# Tuning a nanobody against an amidotransferase subunit

The target was aspartyl/glutamyl-tRNA(Asn/Gln) amidotransferase subunit B from Thermodesulfobacteriota.

Target sequence: MANWISTHLSPILRERNQTLGESCLSADRFAHLLTMLEKGVINAHGAKEVLLQLLEQNESPEKLVEKGHFRQVSNTTELEAIIDRVIADHPSDVEDFRKGNGKVLGFLMGLAMKASRGKANPKLLKETFTKRLA

Starting nanobody, numbered sequentially rather than by an antibody scheme: QVQLQESGGGLVQAGGSLRLSCAASGTKFSIDNMGWYRQAPGKEREFVATISSSGYTDYADSVKGRFTISRDNAKNTVYLQMNSLKPEDTAVYYCAVLAYPLSDPDDPEFYWGQGTQVTVSS

Backbone model:
Amino acid sequence: MANWISTHLSPILRERNQTLGESCLSADRFAHLLTMLEKGVINAHGAKEVLLQLLEQNESPEKLVEKGHFRQVSNTTELEAIIDRVIADHPSDVEDFRKGNGKVLGFLMGLAMKASRGKANPKLLKETFTKRLA
Amino acid sequence: QVQLQESGGGLVQAGGSLRLSCAASGTKFSIDNMGWYRQAPGKEREFVATISSSGYTDYADSVKGRFTISRDNAKNTVYLQMNSLKPEDTAVYYCAVLAYPLSDPDDPEFYWGQGTQVTVSS
Repeated sequence: MANWISTHLSPILRERNQTLGESCLSADRFAHLLTMLEKGVINAHGAKEVLLQLLEQNESPEKLVEKGHFRQVSNTTELEAIIDRVIADHPSDVEDFRKGNGKVLGFLMGLAMKASRGKANPKLLKETFTKRLA
Repeated sequence: QVQLQESGGGLVQAGGSLRLSCAASGTKFSIDNMGWYRQAPGKEREFVATISSSGYTDYADSVKGRFTISRDNAKNTVYLQMNSLKPEDTAVYYCAVLAYPLSDPDDPEFYWGQGTQVTVSS
């Protein structure tokens, strides 16, 4: 969280020769964005894009996330559905993983990211995959 | 953290070819899956191709046989060879990688590049 100020917000303001007070961004809206990122609602790329808009608009982070289609898939039911489809479509690869070929997990994770159009929360995806295949 | 540098986009006529590349750099991460997604104006971002660190590949049906994904693990660089390009392939192409922090490999992150424009004229 604190690194986001130094890594993203401060460099953007410096590049624009702008103070935080001269922008549209409030502390509440910035904190809301960072909470969405921490909870896995959006990823870092989406958060950066929304931050740029928050500096120029008084719109809510949630509405900007929806307009830009930045929301990650983090719902357990949706993640399980994605994983079950990958498992059903790739039984030999799943069998290889269960026999101890850990390298197959990277491929299966890639297939799940494909099935979610790159929107699946990767930490939760890995956790759910690992439990499902245990 | 992980920085993605894409290159190789541009303007090409239908039937032509382009080769995209994307180098992943950053400290204290292990890069696994690397891939490409694309987004045409007014559309949602869609999957194009992926390749695992072990060399496993998969492709969207719309690009099979025309596009080839490859990687150089020593350079953490992924490539997309795009042949027989069609106007429908016009989009911003995004590099995406699945990265594992070395300090917490159970906490993978999915990183996106800035995108490179590919325009295919008829």

All structures and binding outcomes here were predicted by computation, and none was measured in an experiment.

## 1. D107E

The first candidate carried D107E in CDR3 and scored about level with its parent sequence, the starting nanobody. D107 had rested against target K123, and the longer glutamate kept that contact while adding a salt bridge to it. Exposed charges are already well solvated, which may explain why pairing them brought no benefit. The replacement was not kept.

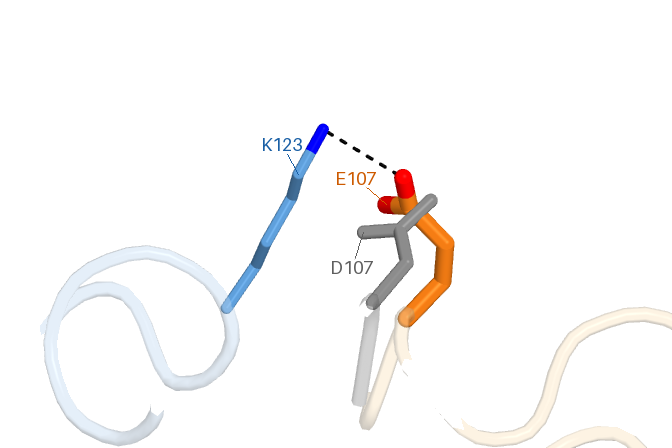
D107E beside target K123, with the old side chain in gray, the new one in orange and the target in blue. Here and below, any dashes link polar atoms that lie close in one sampled model; the text goes by what most predictions agree on, which may be fewer bonds.

## 2. D58E and D107M

Combining D58E in CDR2 with D107M in CDR3 left predicted affinity essentially unchanged. E58 preserved the contact with target L111 and the salt bridge to target K114, and now also packed against that lysine. M107 lay against target K123, as the aspartate had. A charge at 107 therefore seemed dispensable, although the two effects could have offset each other. Neither replacement was carried forward.

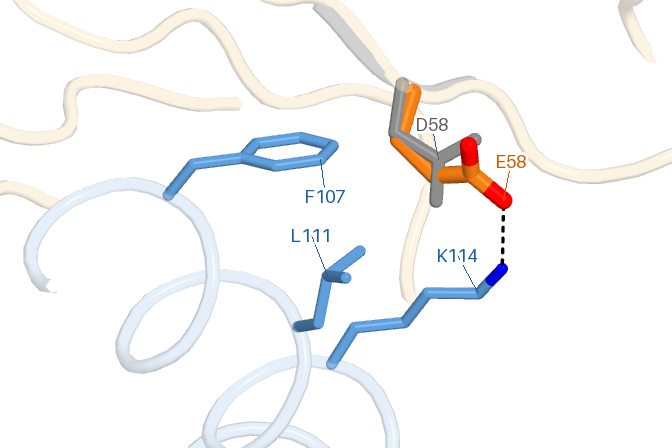
D58E with target F107, L111 and K114.

## 3. N33S

With N33S in CDR1, the nanobody was predicted to bind more weakly. N33 had grazed target G106, F107 and G110, whereas the shorter serine reached only G110. Elsewhere, binder D32 gained contact with target G106, and binder R45 and Y94 with target H45. The asparagine may have helped fill space in this parent sequence, but the contacts gave no clear explanation. N33 stayed.

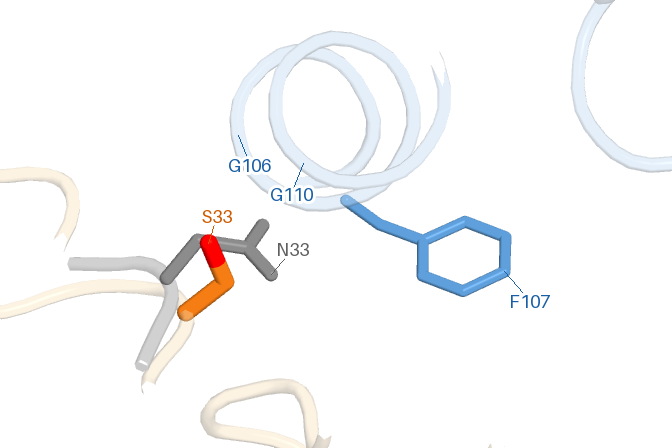
N33S with target G106, F107 and G110.

## 4. D58E and L98F

The calculation strongly disfavored D58E in CDR2 paired with L98F in CDR3. In the parent sequence, D58 met target L111 and K114, while L98 sat against target M109 and P122. The candidate could not be placed reliably on the target and was dropped. Since D58E had been tolerated in candidate 2, crowding by the rigid phenylalanine ring was the likelier cause, though L98F was never tested alone.

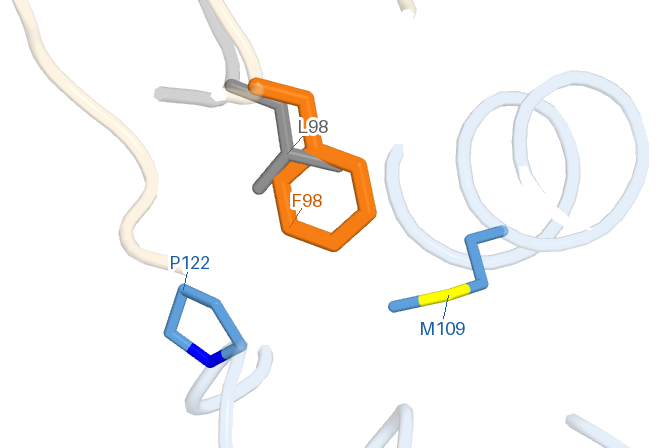
L98F with target M109 and P122.

## 5. D107I

The CDR3 replacement D107I scored below the parent sequence and was discarded. Isoleucine leaned on target K123 just as aspartate had, so the contacts did not account for the decrease. Glutamate and methionine, both flexible near the backbone, had been accepted here in earlier candidates. Perhaps the β-branched shape of isoleucine suited the loop less well.

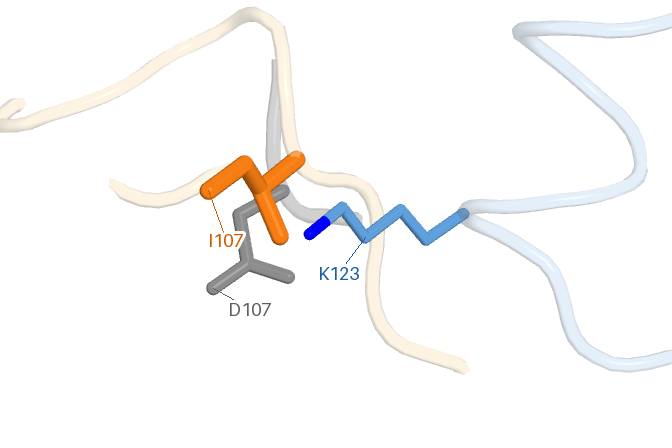
D107I beside target K123.

## 6. D32W

Predicted affinity decreased sharply with D32W in CDR1. D32 had only brushed target G106, and the tryptophan candidate yielded no dependable model of the complex. A light contact does not guarantee spare room: glycine lets a partner approach the backbone closely, and a bulky indole may not have fitted there. D32 was retained.

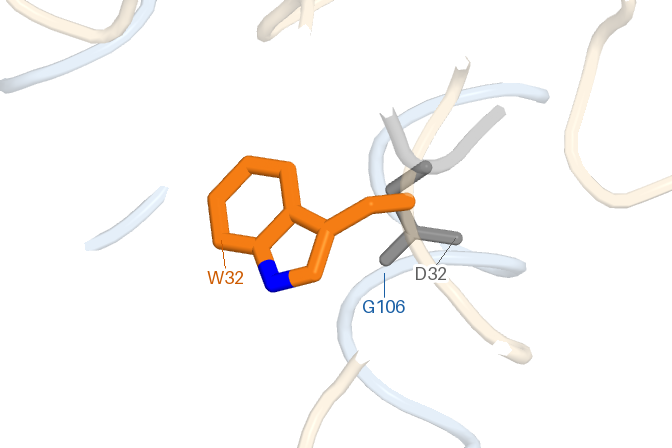
D32W beside target G106.

## 7. F110L

F110L in CDR3 made no appreciable difference to predicted binding. Leucine covered target M113 and G118, as phenylalanine had, suggesting that this patch needed a nonpolar partner but not necessarily a ring. Binder R45 also gained a hydrogen bond to target H45, and binder Y94 packed against the same histidine, without any net advantage. The parent sequence stood.

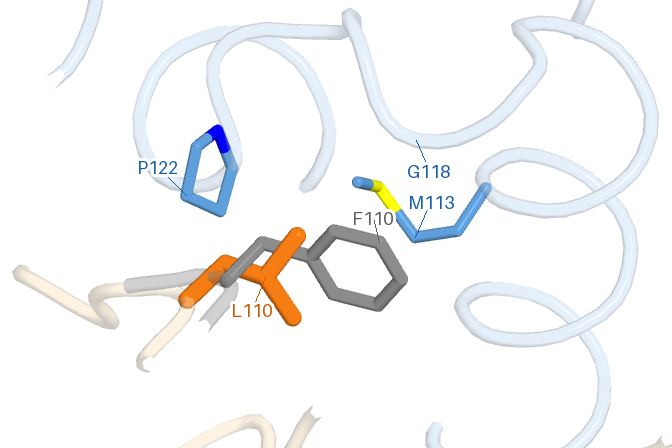
F110L with target M113, G118 and P122.

## 8. S52D and E109K

A candidate with S52D in CDR2 and E109K in CDR3 was predicted to bind more weakly. S52 had packed against target F107, but aspartate only skimmed it, and binder D58 lost its contact with target L111. Position 109 scarcely reached target P122 with either charge. A carboxylate beside a nonpolar ring was a plausible cost, although the charge reversal could also have contributed. Both were set aside.

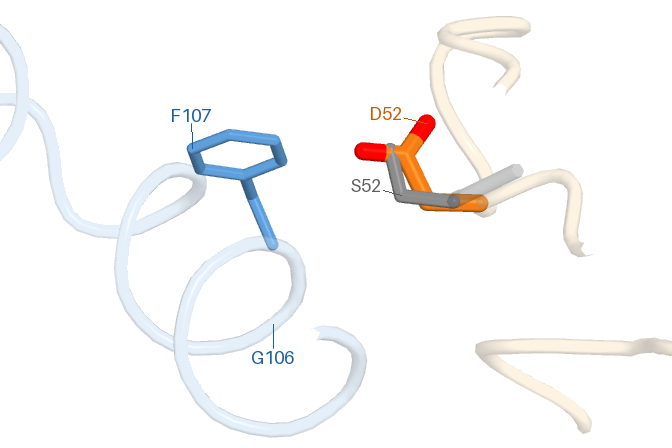
S52D with target G106 and F107.

## 9. S54R and T57P

Together, the CDR2 replacements S54R and T57P were disfavored by the calculation. S54 had rested on target K103, and T57 had lightly touched target F107. No trustworthy bound arrangement emerged for comparison. Arginine might have been repelled by the lysine, or proline might have distorted the backbone by restricting it and removing a hydrogen bond donor. Neither was adopted.

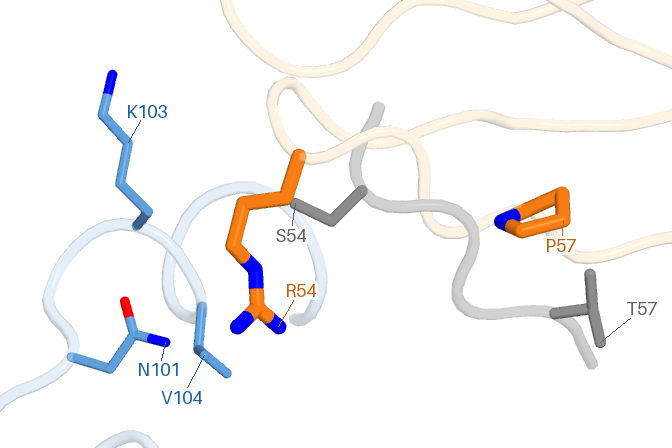
S54R and T57P with target N101, K103 and V104.

## 10. N33A

N33A in CDR1 lowered predicted affinity. Like serine, alanine kept a glancing contact with target G110 and lost those with G106 and F107. Binder D32 and Y94 gained packing on target G106 and H45, respectively, while binder D58 lost target L111. Both shorter residues had now scored below asparagine, suggesting that its reach was useful in this parent sequence, which remained unchanged.

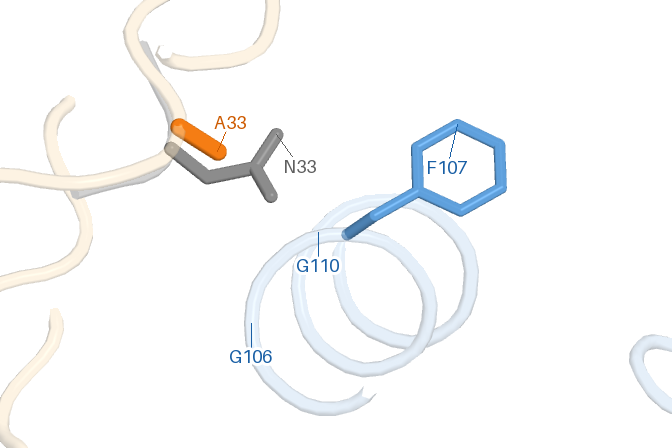
N33A with target G106, F107 and G110.

## 11. D32L and T50K

The pairing of D32L in CDR1 with T50K in CDR2 scored far below the parent sequence and was rejected. D32 and T50 had made only faint contact with target G106 and G110, respectively, and the candidate had no reliable placement. Both replacements put larger side chains near target glycines, so crowding was possible, as was a penalty for burying the lysine's charge. Their effects could not be separated.

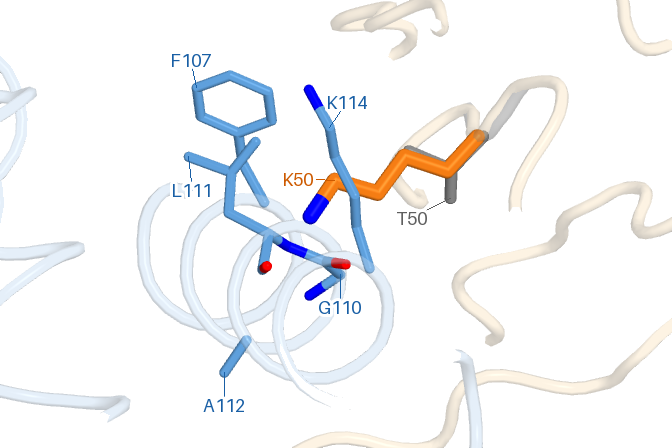
T50K, overlaid on the earlier design's pose, with target F107, G110, L111 and K114.

## 12. Y56R

With Y56R in CDR2, the nanobody was predicted to bind more tightly. Y56 had lain against target V104 and F107. Arginine preserved that packing and added salt bridges to target D93 and D96. It probably suited this spot because its hydrocarbon stem could cover the nonpolar residues while its positive tip reached the neighboring acids. This candidate became the new parent sequence.

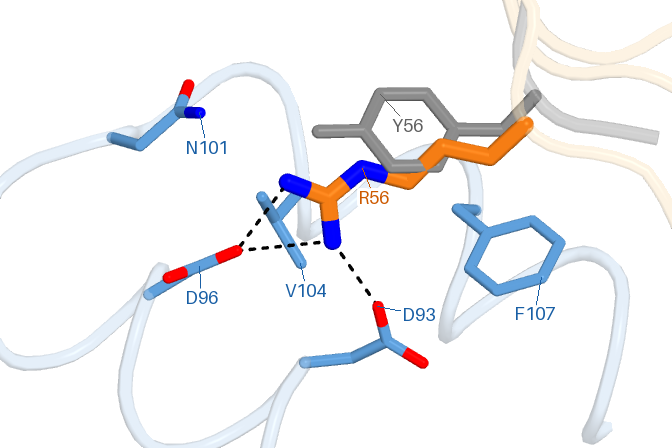
Y56R with target D93, D96, V104 and F107.

## 13. N33A

Repeated in the parent sequence carrying R56, the CDR1 replacement N33A left predicted affinity about the same. Alanine lost the slight contact with target F107 but still brushed G106 and G110, and binder D32 gained packing on target G106. The contrast with candidate 10 suggested that R56 made the interface less reliant on N33. With no gain, the replacement was not kept.

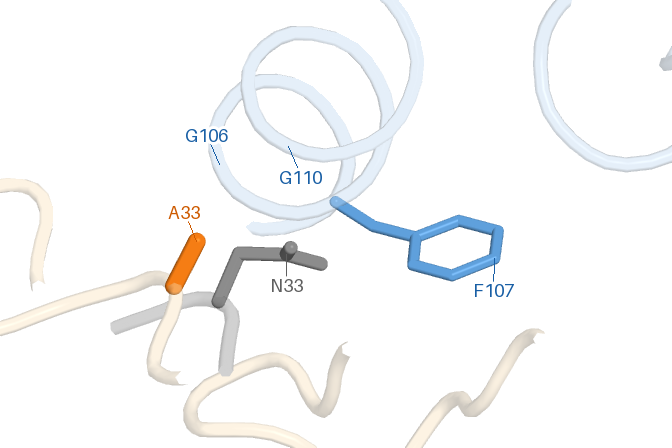
N33A near target G106, F107 and G110.

## 14. S52K

S52K in CDR2 was strongly disfavored by the calculation. The small serine had fitted against target F107, whereas the lysine candidate gave no credible complex. Candidates with either charge at 52 had now lost ground, albeit with a second replacement accompanying the aspartate. The site probably had little room for a larger, charged side chain, and S52 stayed.

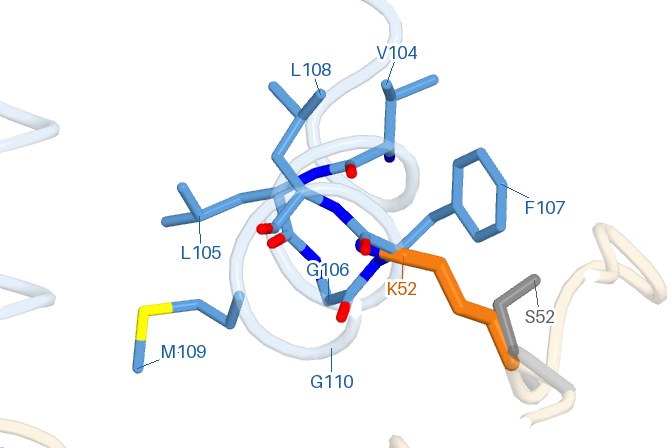
S52K, overlaid on the earlier design's pose, with target residues V104 through G110.

## 15. F110Y

The candidate bearing F110Y in CDR3 scored on a par with the parent sequence and was not adopted. Either ring packed against target M113, and the added hydroxyl found no evident partner. Elsewhere, a hydrogen bond appeared between binder Q114 and target K48 without improving the outcome. As with leucine, preserving nonpolar contact at 110 seemed sufficient.

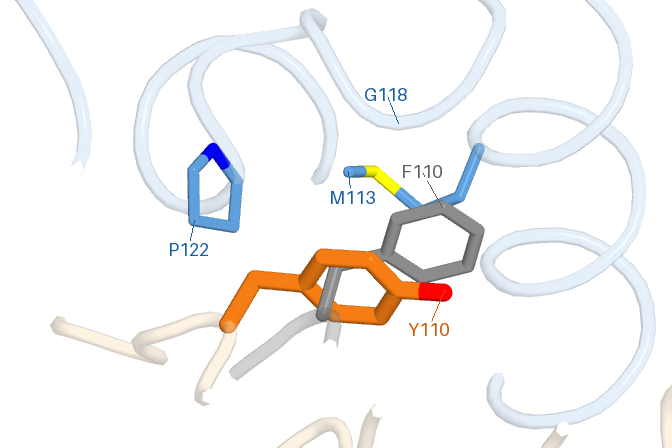
F110Y with target M113, G118 and P122.

## 16. R56N and D58Y

Introducing R56N and D58Y into CDR2 caused a large decrease in predicted affinity. R56 had formed salt bridges with target D93 and D96, and D58 with target K114, and between them they had covered target V104, F107 and L111. The new complex was too uncertain to interpret. Removing both complementary charges was a likely cause, though the bulk of tyrosine may also have mattered. R56 and D58 were retained.

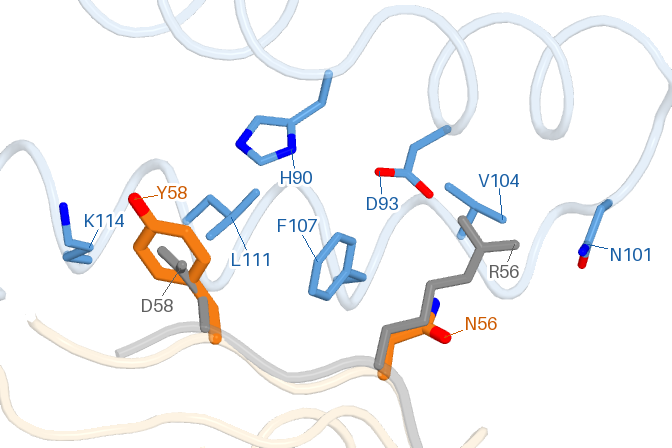
R56N and D58Y with target D93, V104, F107, L111 and K114.

## 17. S53D and P108L

The calculation favored S53D in CDR2 combined with P108L in CDR3. S53 had lacked a steady target contact, while aspartate just reached target K103, a potentially attractive pairing of charges. P108 had packed against target P122, K123 and K126, and leucine retained P122 and K126.

Other contacts shifted too. Binder N33 gained a hydrogen bond to the backbone of target G106, and binder L98 gained packing on target P122. Meanwhile, target K126 lost its packing with binder Y100, its hydrogen bond to the P105 backbone and its salt bridge with D106. Removing proline may have let CDR3 settle differently, but neither replacement could be credited alone. Both entered the parent sequence.

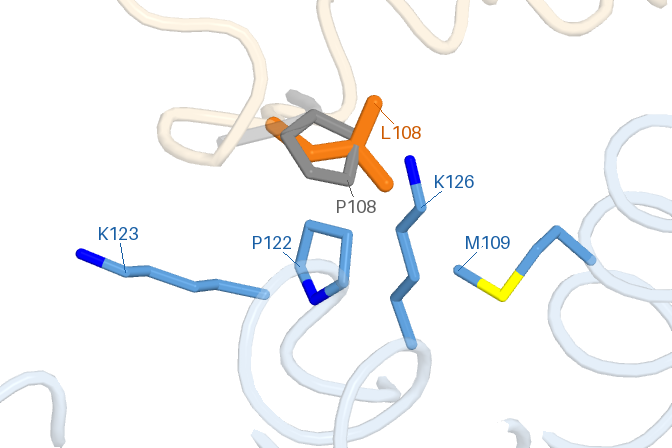
P108L with target M109, P122, K123 and K126.

## 18. F110L

In the updated parent sequence, F110L in CDR3 was predicted to bind about as tightly as phenylalanine allowed. Leucine kept the contact with target G118 but this time lost M113. Even that loss carried no clear cost, suggesting that an exact fit at 110 was not critical. F110 was kept.

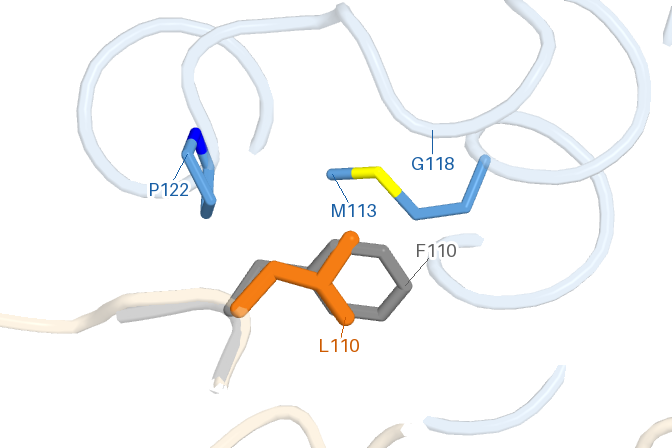
F110L near target M113, G118 and P122.

## The resulting nanobody

The best design was candidate 17, which carried S53D, Y56R and P108L. It was predicted to bind far more tightly than the starting nanobody, with moderate confidence in the modelled interface.

Final sequence: QVQLQESGGGLVQAGGSLRLSCAASGTKFSIDNMGWYRQAPGKEREFVATISDSGRTDYADSVKGRFTISRDNAKNTVYLQMNSLKPEDTAVYYCAVLAYPLSDPDDLEFYWGQGTQVTVSS

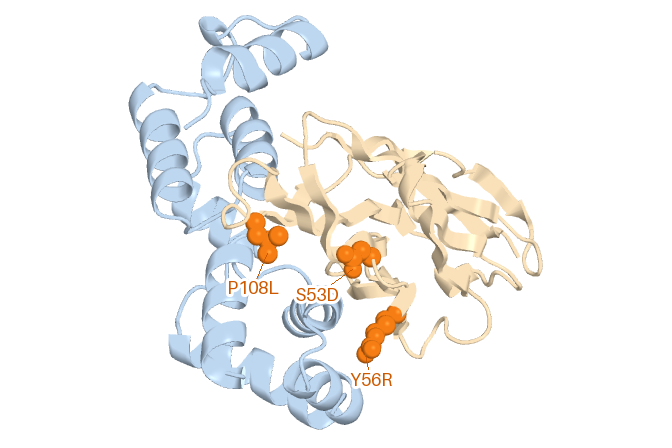
The final complex, with the target in pale blue, the binder in pale orange and side chains that differ from the start as orange spheres.

## What this target wants from a binder

The predictions favored a CDR2 that covered the target's nonpolar V104, F107 and L111 while pairing with the charges around them. Arginine at binder position 56, reaching target D93 and D96, was the only gain traced to a single replacement. It worked alongside an acid at 58, facing target K114, and a small serine at 52. Aspartate at 53 and leucine at 108 were favored as a pair.

In CDR3, the preferred design placed L98 against target M109 and P122, and L108 against target P122 and K126. Position 110 accepted phenylalanine, tyrosine or leucine. In CDR1, N33 hydrogen bonded to the backbone of target G106, and shortening it never helped. The framework also carried part of the modelled interface, although it was never varied: Y37 hydrogen bonded to the backbone of target M113 and K114, E44 paired with target R117, and the aromatic F47 and W112 lay against target K114 and H45, respectively.

The predictions disfavored tryptophan at binder position 32, lysine at 52 and isoleucine at 107. Candidates containing L98F, S52D with E109K, D32L with T50K, S54R with T57P, or R56N with D58Y also scored below their parents, though individual causes remained uncertain. Overall, the calculations argued against adding bulk near target G106 and G110 or stripping the charges from binder positions 56 and 58, and an extra salt bridge or hydrogen bond did not always raise predicted affinity.